# Designing a nanobody against a Pseudomonas prophage protein

Target, a prophage protein from Pseudomonas: MDNESLLVHACESLASASIMTSDIAAYVDSPQRQTILAIQQIIMLAELAVNRVLDNVEGTRTPAHS

Starting nanobody, numbered sequentially rather than by an antibody scheme: QVQLQESGGGSVQAGGSLKLSCAASGRSFRTYIVGWFRQAPGQDREFVATILRLGGAYYADSVKGRFTISRDNAKNTGYLQMNSLKPEDTAVYYCAAGKLSGIRTPDGYEYWGQGTQVTVSS

Modelled complex:
Amino acid sequence: MDNESLLVHACESLASASIMTSDIAAYVDSPQRQTILAIQQIIMLAELAVNRVLDNVEGTRTPAHS
Amino acid sequence: QVQLQESGGGSVQAGGSLKLSCAASGRSFRTYIVGWFRQAPGQDREFVATILRLGGAYYADSVKGRFTISRDNAKNTGYLQMNSLKPEDTAVYYCAAGKLSGIRTPDGYEYWGQGTQVTVSS
């Protein structure tokens, strides 16, 4: 499996987790809501990092075979 | 450097259907989340639908069951099928692309189309 495909799957997993935590936060009261939103922030920071690596792989990847 | 261009807007009677297209150029759509927003006069942009890179779809409650978002990465195109249209669906519809999971707000999207008008008459 190539690195771009791995990173796309990782981004999708992180995005899905972030969306699920956001959706659950609407049904949970404080202080548990605050904990859920903090978890979402951690996930979003990881998502930003993985997206940055994906951008670098996209920009340097060549489809040509050597 | 993704450029987005919407098409397929127009006028229909209530109960009718329209299919919007969002053609991307410059770079592949494959790594982007694609969203649709709409803006009625005097209101802020409202989330309509989003499709993730691998096909997970999310909808606003007001359109759920009536609208279907899809994508064709080979054609670099996103779609919004709008069925059972209501006068309250009247708005300018915007296609957007981004990489952030804040899918329900405009801030999560980096690239935007120019908008296409949808008008639903009673």

All structures and binding outcomes here come from computed predictions, not from measurements.

## CDR2, CDR3 and the target's acidic residues

Round 1. What does R53->K + K99->R do to the binder?

Result: Predicted binding is about the same, and the starting design remains the parent sequence. In CDR2, K53 still rests against target V8 and C11, but trades a salt bridge with E12 for a hydrogen bond to N51. In CDR3, R99 keeps the salt bridge to target D55 and loses the one to E58. Both changes preserve positive charge, which may be why the pair is tolerated.

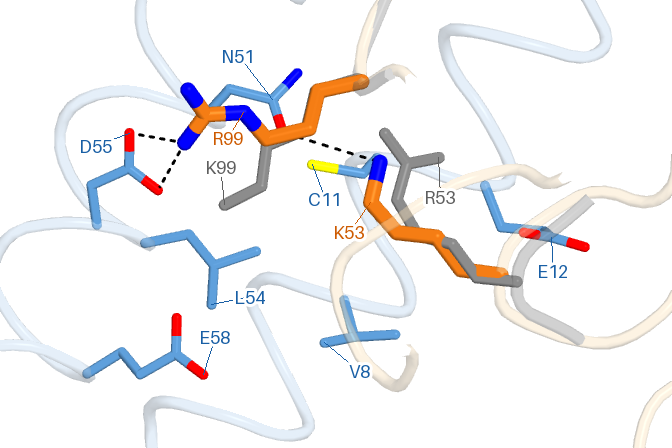
R53->K + K99->R near target E12, N51, D55 and E58, with old side chains gray, new ones orange and target residues blue. Here and below, any dashes link polar atoms that lie close in one sampled model; only those that persist from model to model count as bonds in the text.

Round 2. How does the binder fare with L54->A + S101->D?

Result: It is predicted to bind far worse, and the pair is dropped. In the parent sequence, binder L54 lies against target V8, H9 and E12, while S101 hydrogen-bonds to target S18 and E47. The variant cannot be placed reliably on the target. Plausibly, alanine gives up packing while aspartate brings a repelling charge close to E47.

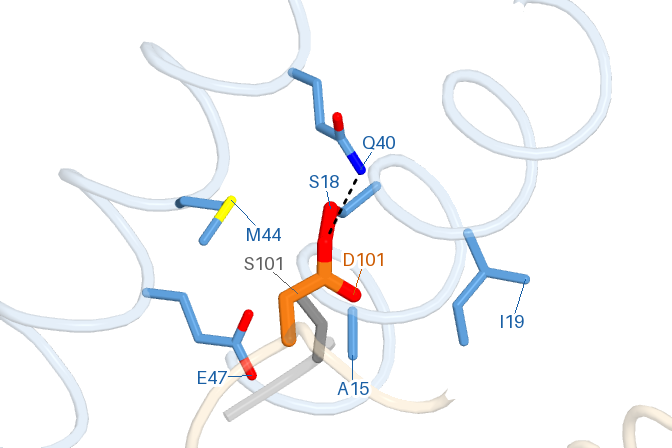
S101->D beside target A15, S18 and E47.

Round 3. What follows from S28->K + L54->V + S101->G?

Result: A predicted gain makes this the new parent sequence. In CDR1, S28 has no lasting contact, whereas K28 forms a salt bridge with target E4 and lies against E58, suiting this acidic patch. The shorter V54 keeps target H9 and E12 but loses V8. G101 gives up serine's contacts, while binder L52, R53 and G55 gain others. No single change can be credited.

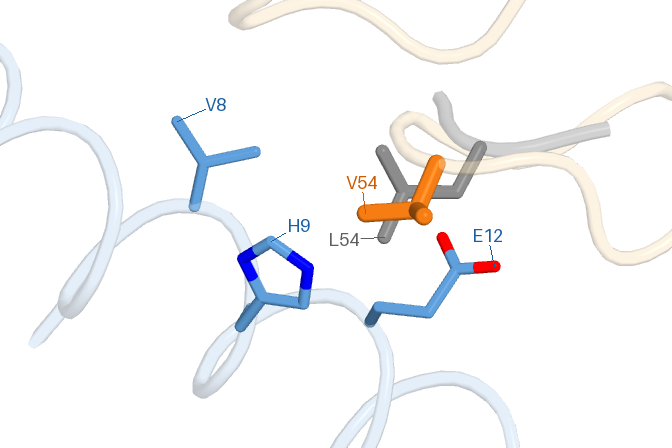
Binder L54->V beside target V8, H9 and E12.

Round 4. What happens with R27->Y + V54->H + R104->E?

Result: These changes are expected to reduce affinity sharply and are not kept. In the parent sequence, R27 in CDR1 bonds to the backbone of target E58, V54 touches target H9 and E12, and R104 in CDR3 pairs with target D23. No dependable complex emerges for the variant. Glutamate could repel D23, though either new ring might also fit poorly.

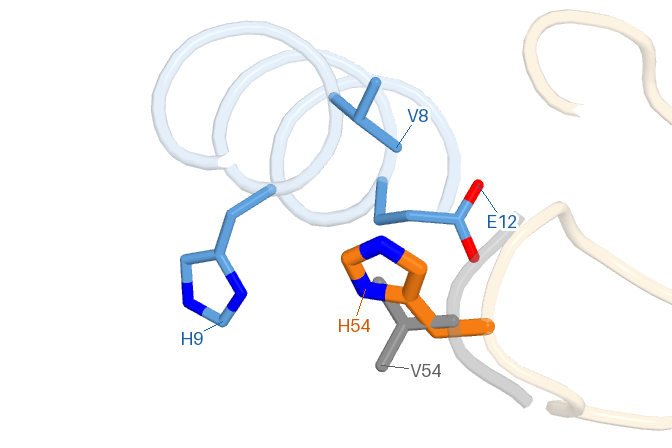
V54->H next to target V8, H9 and E12.

Round 5. How does K99->V + R104->M compare?

Result: It underperforms badly in silico, so the parent sequence stands. Both CDR3 side chains lose the charge behind their salt bridges, from K99 to target D55 and E58 and from R104 to target D23. The new binding arrangement is uncertain, but leaving those acids without partners is a likely cost.

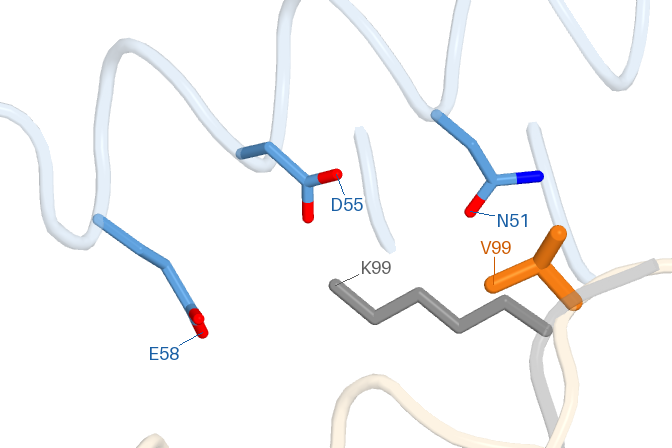
K99->V among target N51, D55 and E58.

## The CDR1 edge and the nonpolar contacts

Round 6. What is the effect of R27->K + K28->R?

Result: The swap is predicted to be harmless but brings no advantage, and it is not adopted. Binder position 27 loses its hydrogen bond to the backbone of target E58. R28 makes such a bond instead, and its salt bridge goes to E58 where lysine's goes to E4. CDR1 seems able to redistribute its contacts among nearby acids.

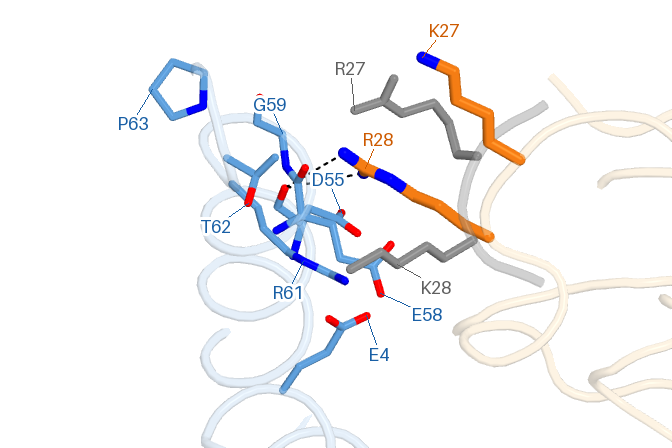
R27->K + K28->R near target E4 and E58.

Round 7. Where does Y58->H + L100->F lead?

Result: It gives a predicted loss, leaving the parent sequence in place. H58 in CDR2 touches target I19 just as tyrosine does, and F100 in CDR3 lies on target E47 and L48 just as leucine does. These unchanged contacts do not explain the decline.

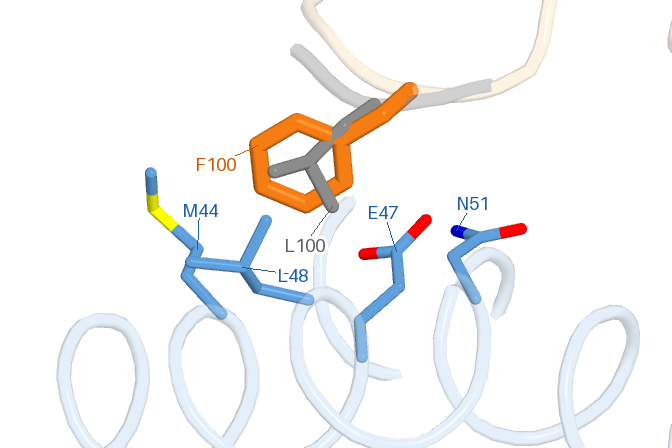
L100->F beside target M44, E47, L48 and N51.

Round 8. What comes of R30->Y + L52->P?

Result: The pair is predicted to be very harmful and is discarded. In the parent sequence, R30 in CDR1 hydrogen-bonds to target S5, and L52 in CDR2 covers target E12, A15 and I19. The variant has no trustworthy placement. Proline may distort CDR2, and tyrosine removes a positive charge near target E4, but their effects cannot be separated.

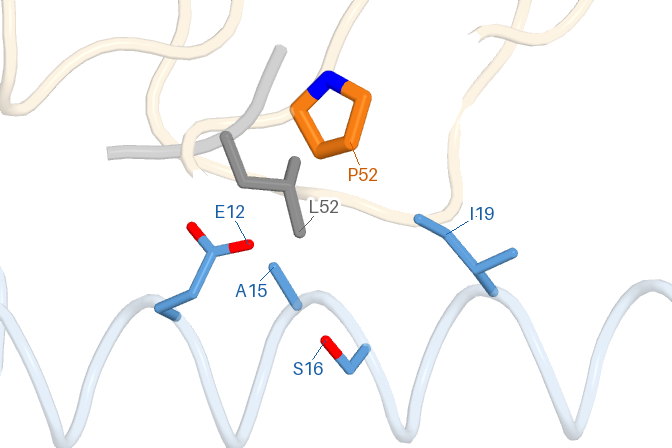
L52->P facing target E12, A15, S16 and I19.

Round 9. What does R53->K + Y58->H yield?

Result: This design outperforms the parent sequence in silico and replaces it. K53 keeps arginine's contacts with target V8, C11, E12 and N51, and H58 stays on target I19. The differences lie elsewhere: binder V54 regains target V8, K99 settles against N51, and G101 makes a backbone hydrogen bond to E47. Meanwhile, binder I103 loses target I19, and R104 loses its salt bridge to D23.

The smaller side chains may let the loops settle differently. Each has appeared before without a gain, so the accompanying changes seem to matter.

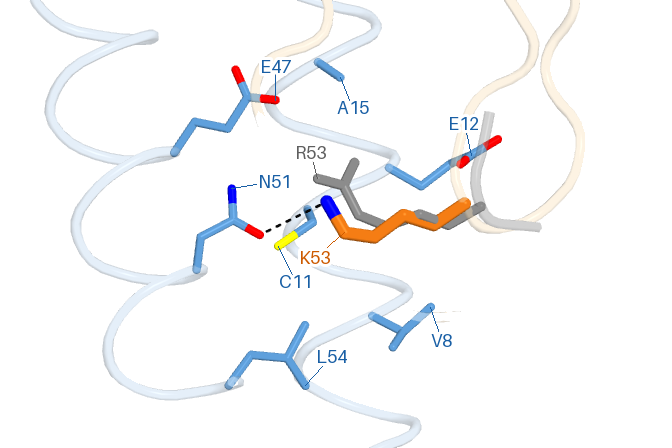
R53->K among target V8, C11, E12 and N51.

Round 10. How does the design respond to T31->K + L100->F?

Result: Affinity is expected to fall, and neither change is kept. K31 in CDR1 still touches target L54 and adds a hydrogen bond to its backbone, while F100 retains target E47 and L48. Binder R27 loses a salt bridge to target E58, and K53 loses contact with V8. L100->F is shared with round 7, suggesting that the rigid ring suits this spot less well than leucine, though it is not tested alone.

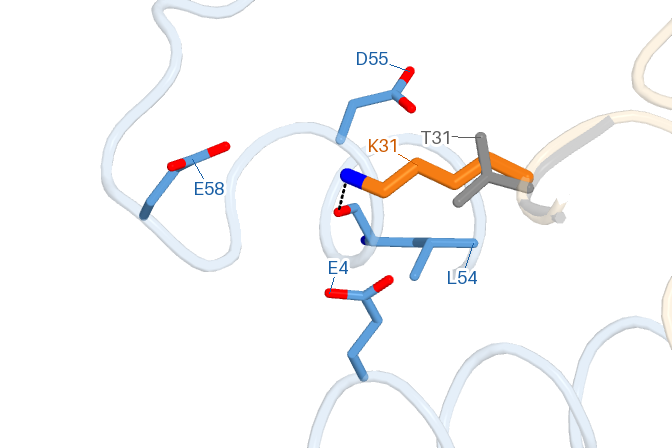
T31->K near target E4, L54, D55 and E58.

Round 11. What about R27->N + R30->I + G56->N?

Result: The predicted loss is large, and the parent sequence is retained. N27 loses the salt bridge to target E58. I30 touches target V8 in place of arginine's salt bridge to E4 and hydrogen bond to S5. In CDR2, N56 adds contacts with target E12, while V54 slips off V8. Removing positive charge from CDR1 probably costs more than the new contacts return.

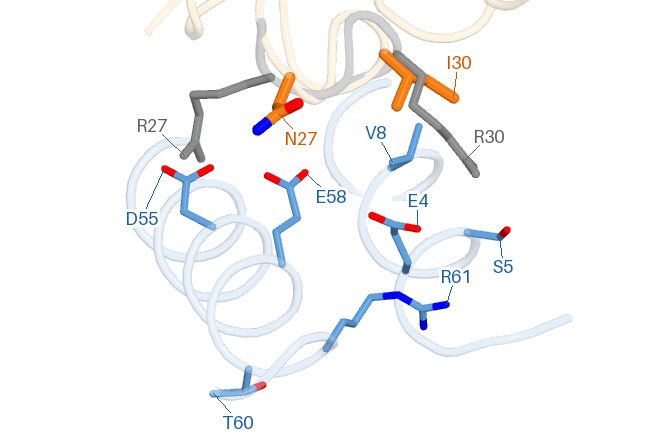
R27->N + R30->I near target E4, S5, V8 and E58.

## CDR3 and CDR2 along the target helices

Round 12. What does G102->L + R104->Y do in CDR3?

Result: The variant is predicted to bind better and becomes the parent sequence. R104 only grazes target I19 and D23 at this stage, whereas Y104 lies against both and hydrogen-bonds to D23. Tyrosine plausibly suits this mixed patch by offering a ring for packing and a hydroxyl for the acid. L102, like glycine, makes only marginal contact, so the contacts point to Y104 without isolating it. Binder I103 also shifts from target M44 to I19, and R27 and K28 lose their salt bridges.

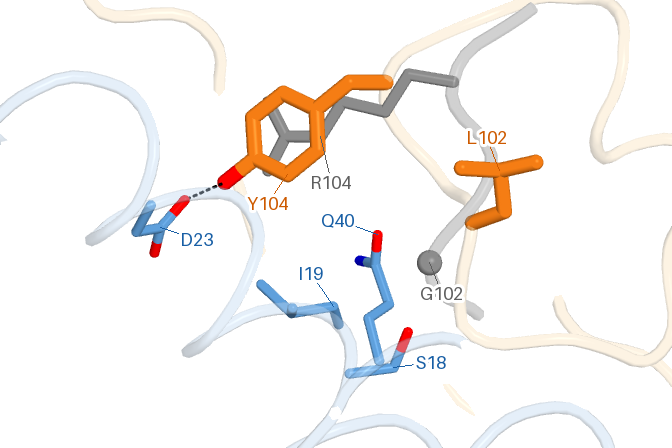
G102->L + R104->Y beside target S18, I19, D23 and Q40.

Round 13. How does K99->A + G101->N turn out?

Result: Predicted binding is far worse, and the pair is set aside. Alanine cannot reproduce the salt bridge from K99 to target D55. Asparagine may crowd the spot where G101 makes a backbone hydrogen bond to target E47. Without a reliable model of the variant these are inferences, although round 5 also pairs the loss of K99 with a steep decline.

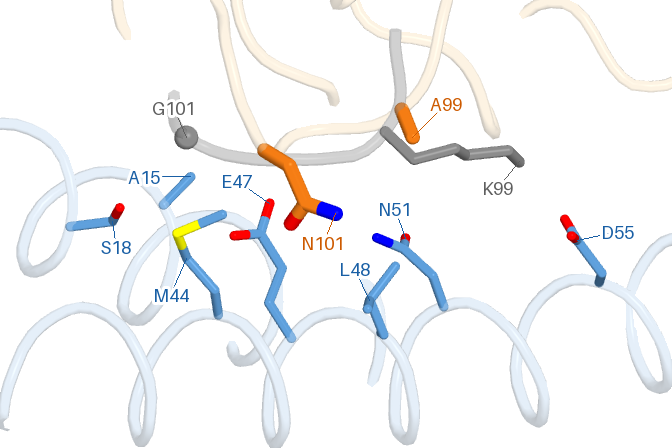
K99->A + G101->N near target S18, E47, N51 and D55.

Round 14. What is the outcome of K53->M + V54->L + L100->R?

Result: The combination underperforms in silico and is not carried forward. M53 adds packing on target V8 and E12 but loses the hydrogen bond to N51. Binder L54 keeps valine's contacts, while R100 leaves target L48 for M44. Binder G55 and G56 also lose their backbone hydrogen bonds to target E12. The lost polar bonds, or a charge placed beside nonpolar residues, could be responsible.

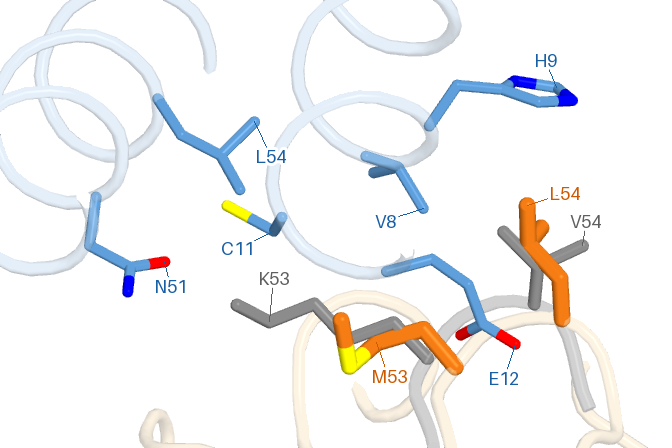
K53->M + V54->L among target V8, H9, C11, E12 and N51.

Round 15. What happens with V54->L + G56->N?

Result: Expected affinity barely moves, so the parent sequence stays. Leucine covers target V8, H9 and E12 as valine does. N56 hydrogen-bonds to E12 in place of glycine's backbone bond. Binder G55 loses its bond to E12, and R30 gains a salt bridge to target E58. This tolerance suggests that the other changes drive the losses in rounds 11 and 14.

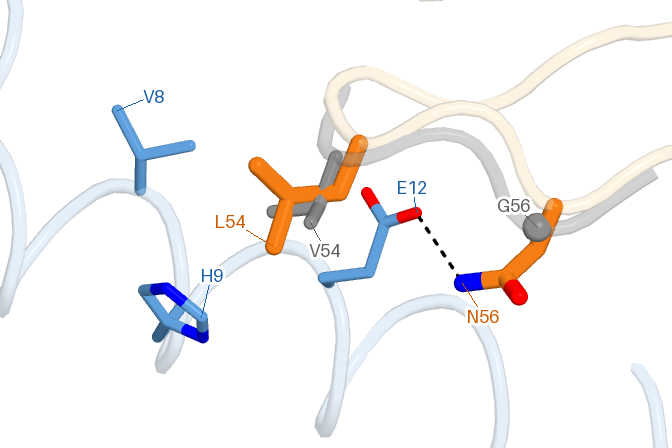
V54->L + G56->N beside target V8, H9 and E12.

Round 16. How does K28->S + K53->R + G101->S compare?

Result: Restoring these starting residues is predicted to be harmful, and they are not kept. S28 gains contact with target E58, R53 adds target V8, and S101 touches target A15 and hydrogen-bonds to S18 and E47. However, binder V54 loses target V8, and L100 loses E47. The contacts do not clearly explain the outcome, but local additions may come at the expense of neighbouring packing.

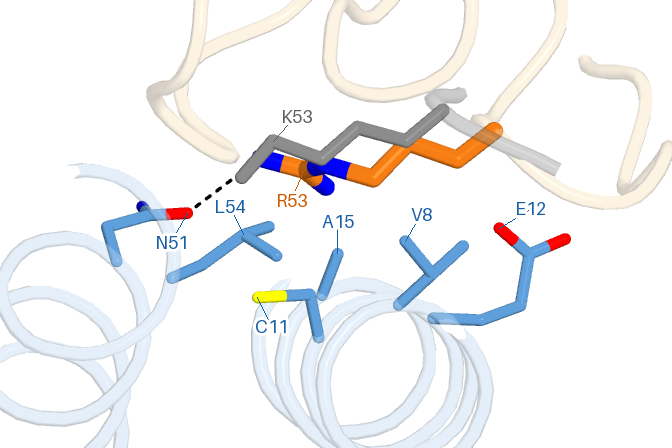
K53->R among target V8, C11, E12 and N51.

## The whole interface

The best design comes from round 12 and is predicted to bind far better than the start, with a confidently modelled interface. It carries S28->K + R53->K + L54->V + Y58->H + S101->G + G102->L + R104->Y.

Final sequence: QVQLQESGGGSVQAGGSLKLSCAASGRKFRTYIVGWFRQAPGQDREFVATILKVGGAHYADSVKGRFTISRDNAKNTGYLQMNSLKPEDTAVYYCAAGKLGLIYTPDGYEYWGQGTQVTVSS

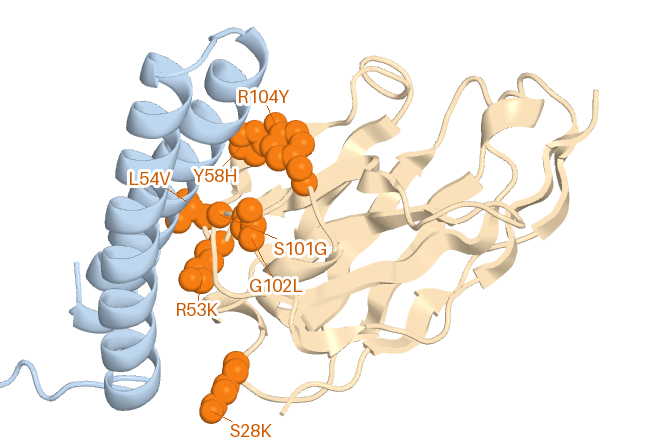
The final complex, with the target pale blue, the binder pale orange and side chains that differ from the start as orange spheres.

The predictions favor a binder that meets this target's acids with positive charges and hydrogen bonds while covering the nonpolar patches between them. Because the changes come in groups, preferences at single positions are inferred.

In CDR2, they favor L52 against target A15 and I19, lysine at 53 reaching N51, and valine or leucine at 54 over V8 and H9. The loop's backbone from 53 to 56 hydrogen-bonds to target E12, and H58 rests on I19. In CDR3, they favor a positive residue at 99 for target D55, leucine at 100 on E47 and L48, glycine at 101, and I103 and Y104 over I19, with the tyrosine also bonding to D23. In CDR1, R30 pairs with target E4 and T31 touches target L54.

The predictions argue against stripping positive charge from binder positions 30 and 99, and against proline at 52, phenylalanine or arginine at 100, aspartate or asparagine at 101, and glutamate at 104. Extra contacts at a changed residue are not enough for a predicted gain, so check what its neighbours lose.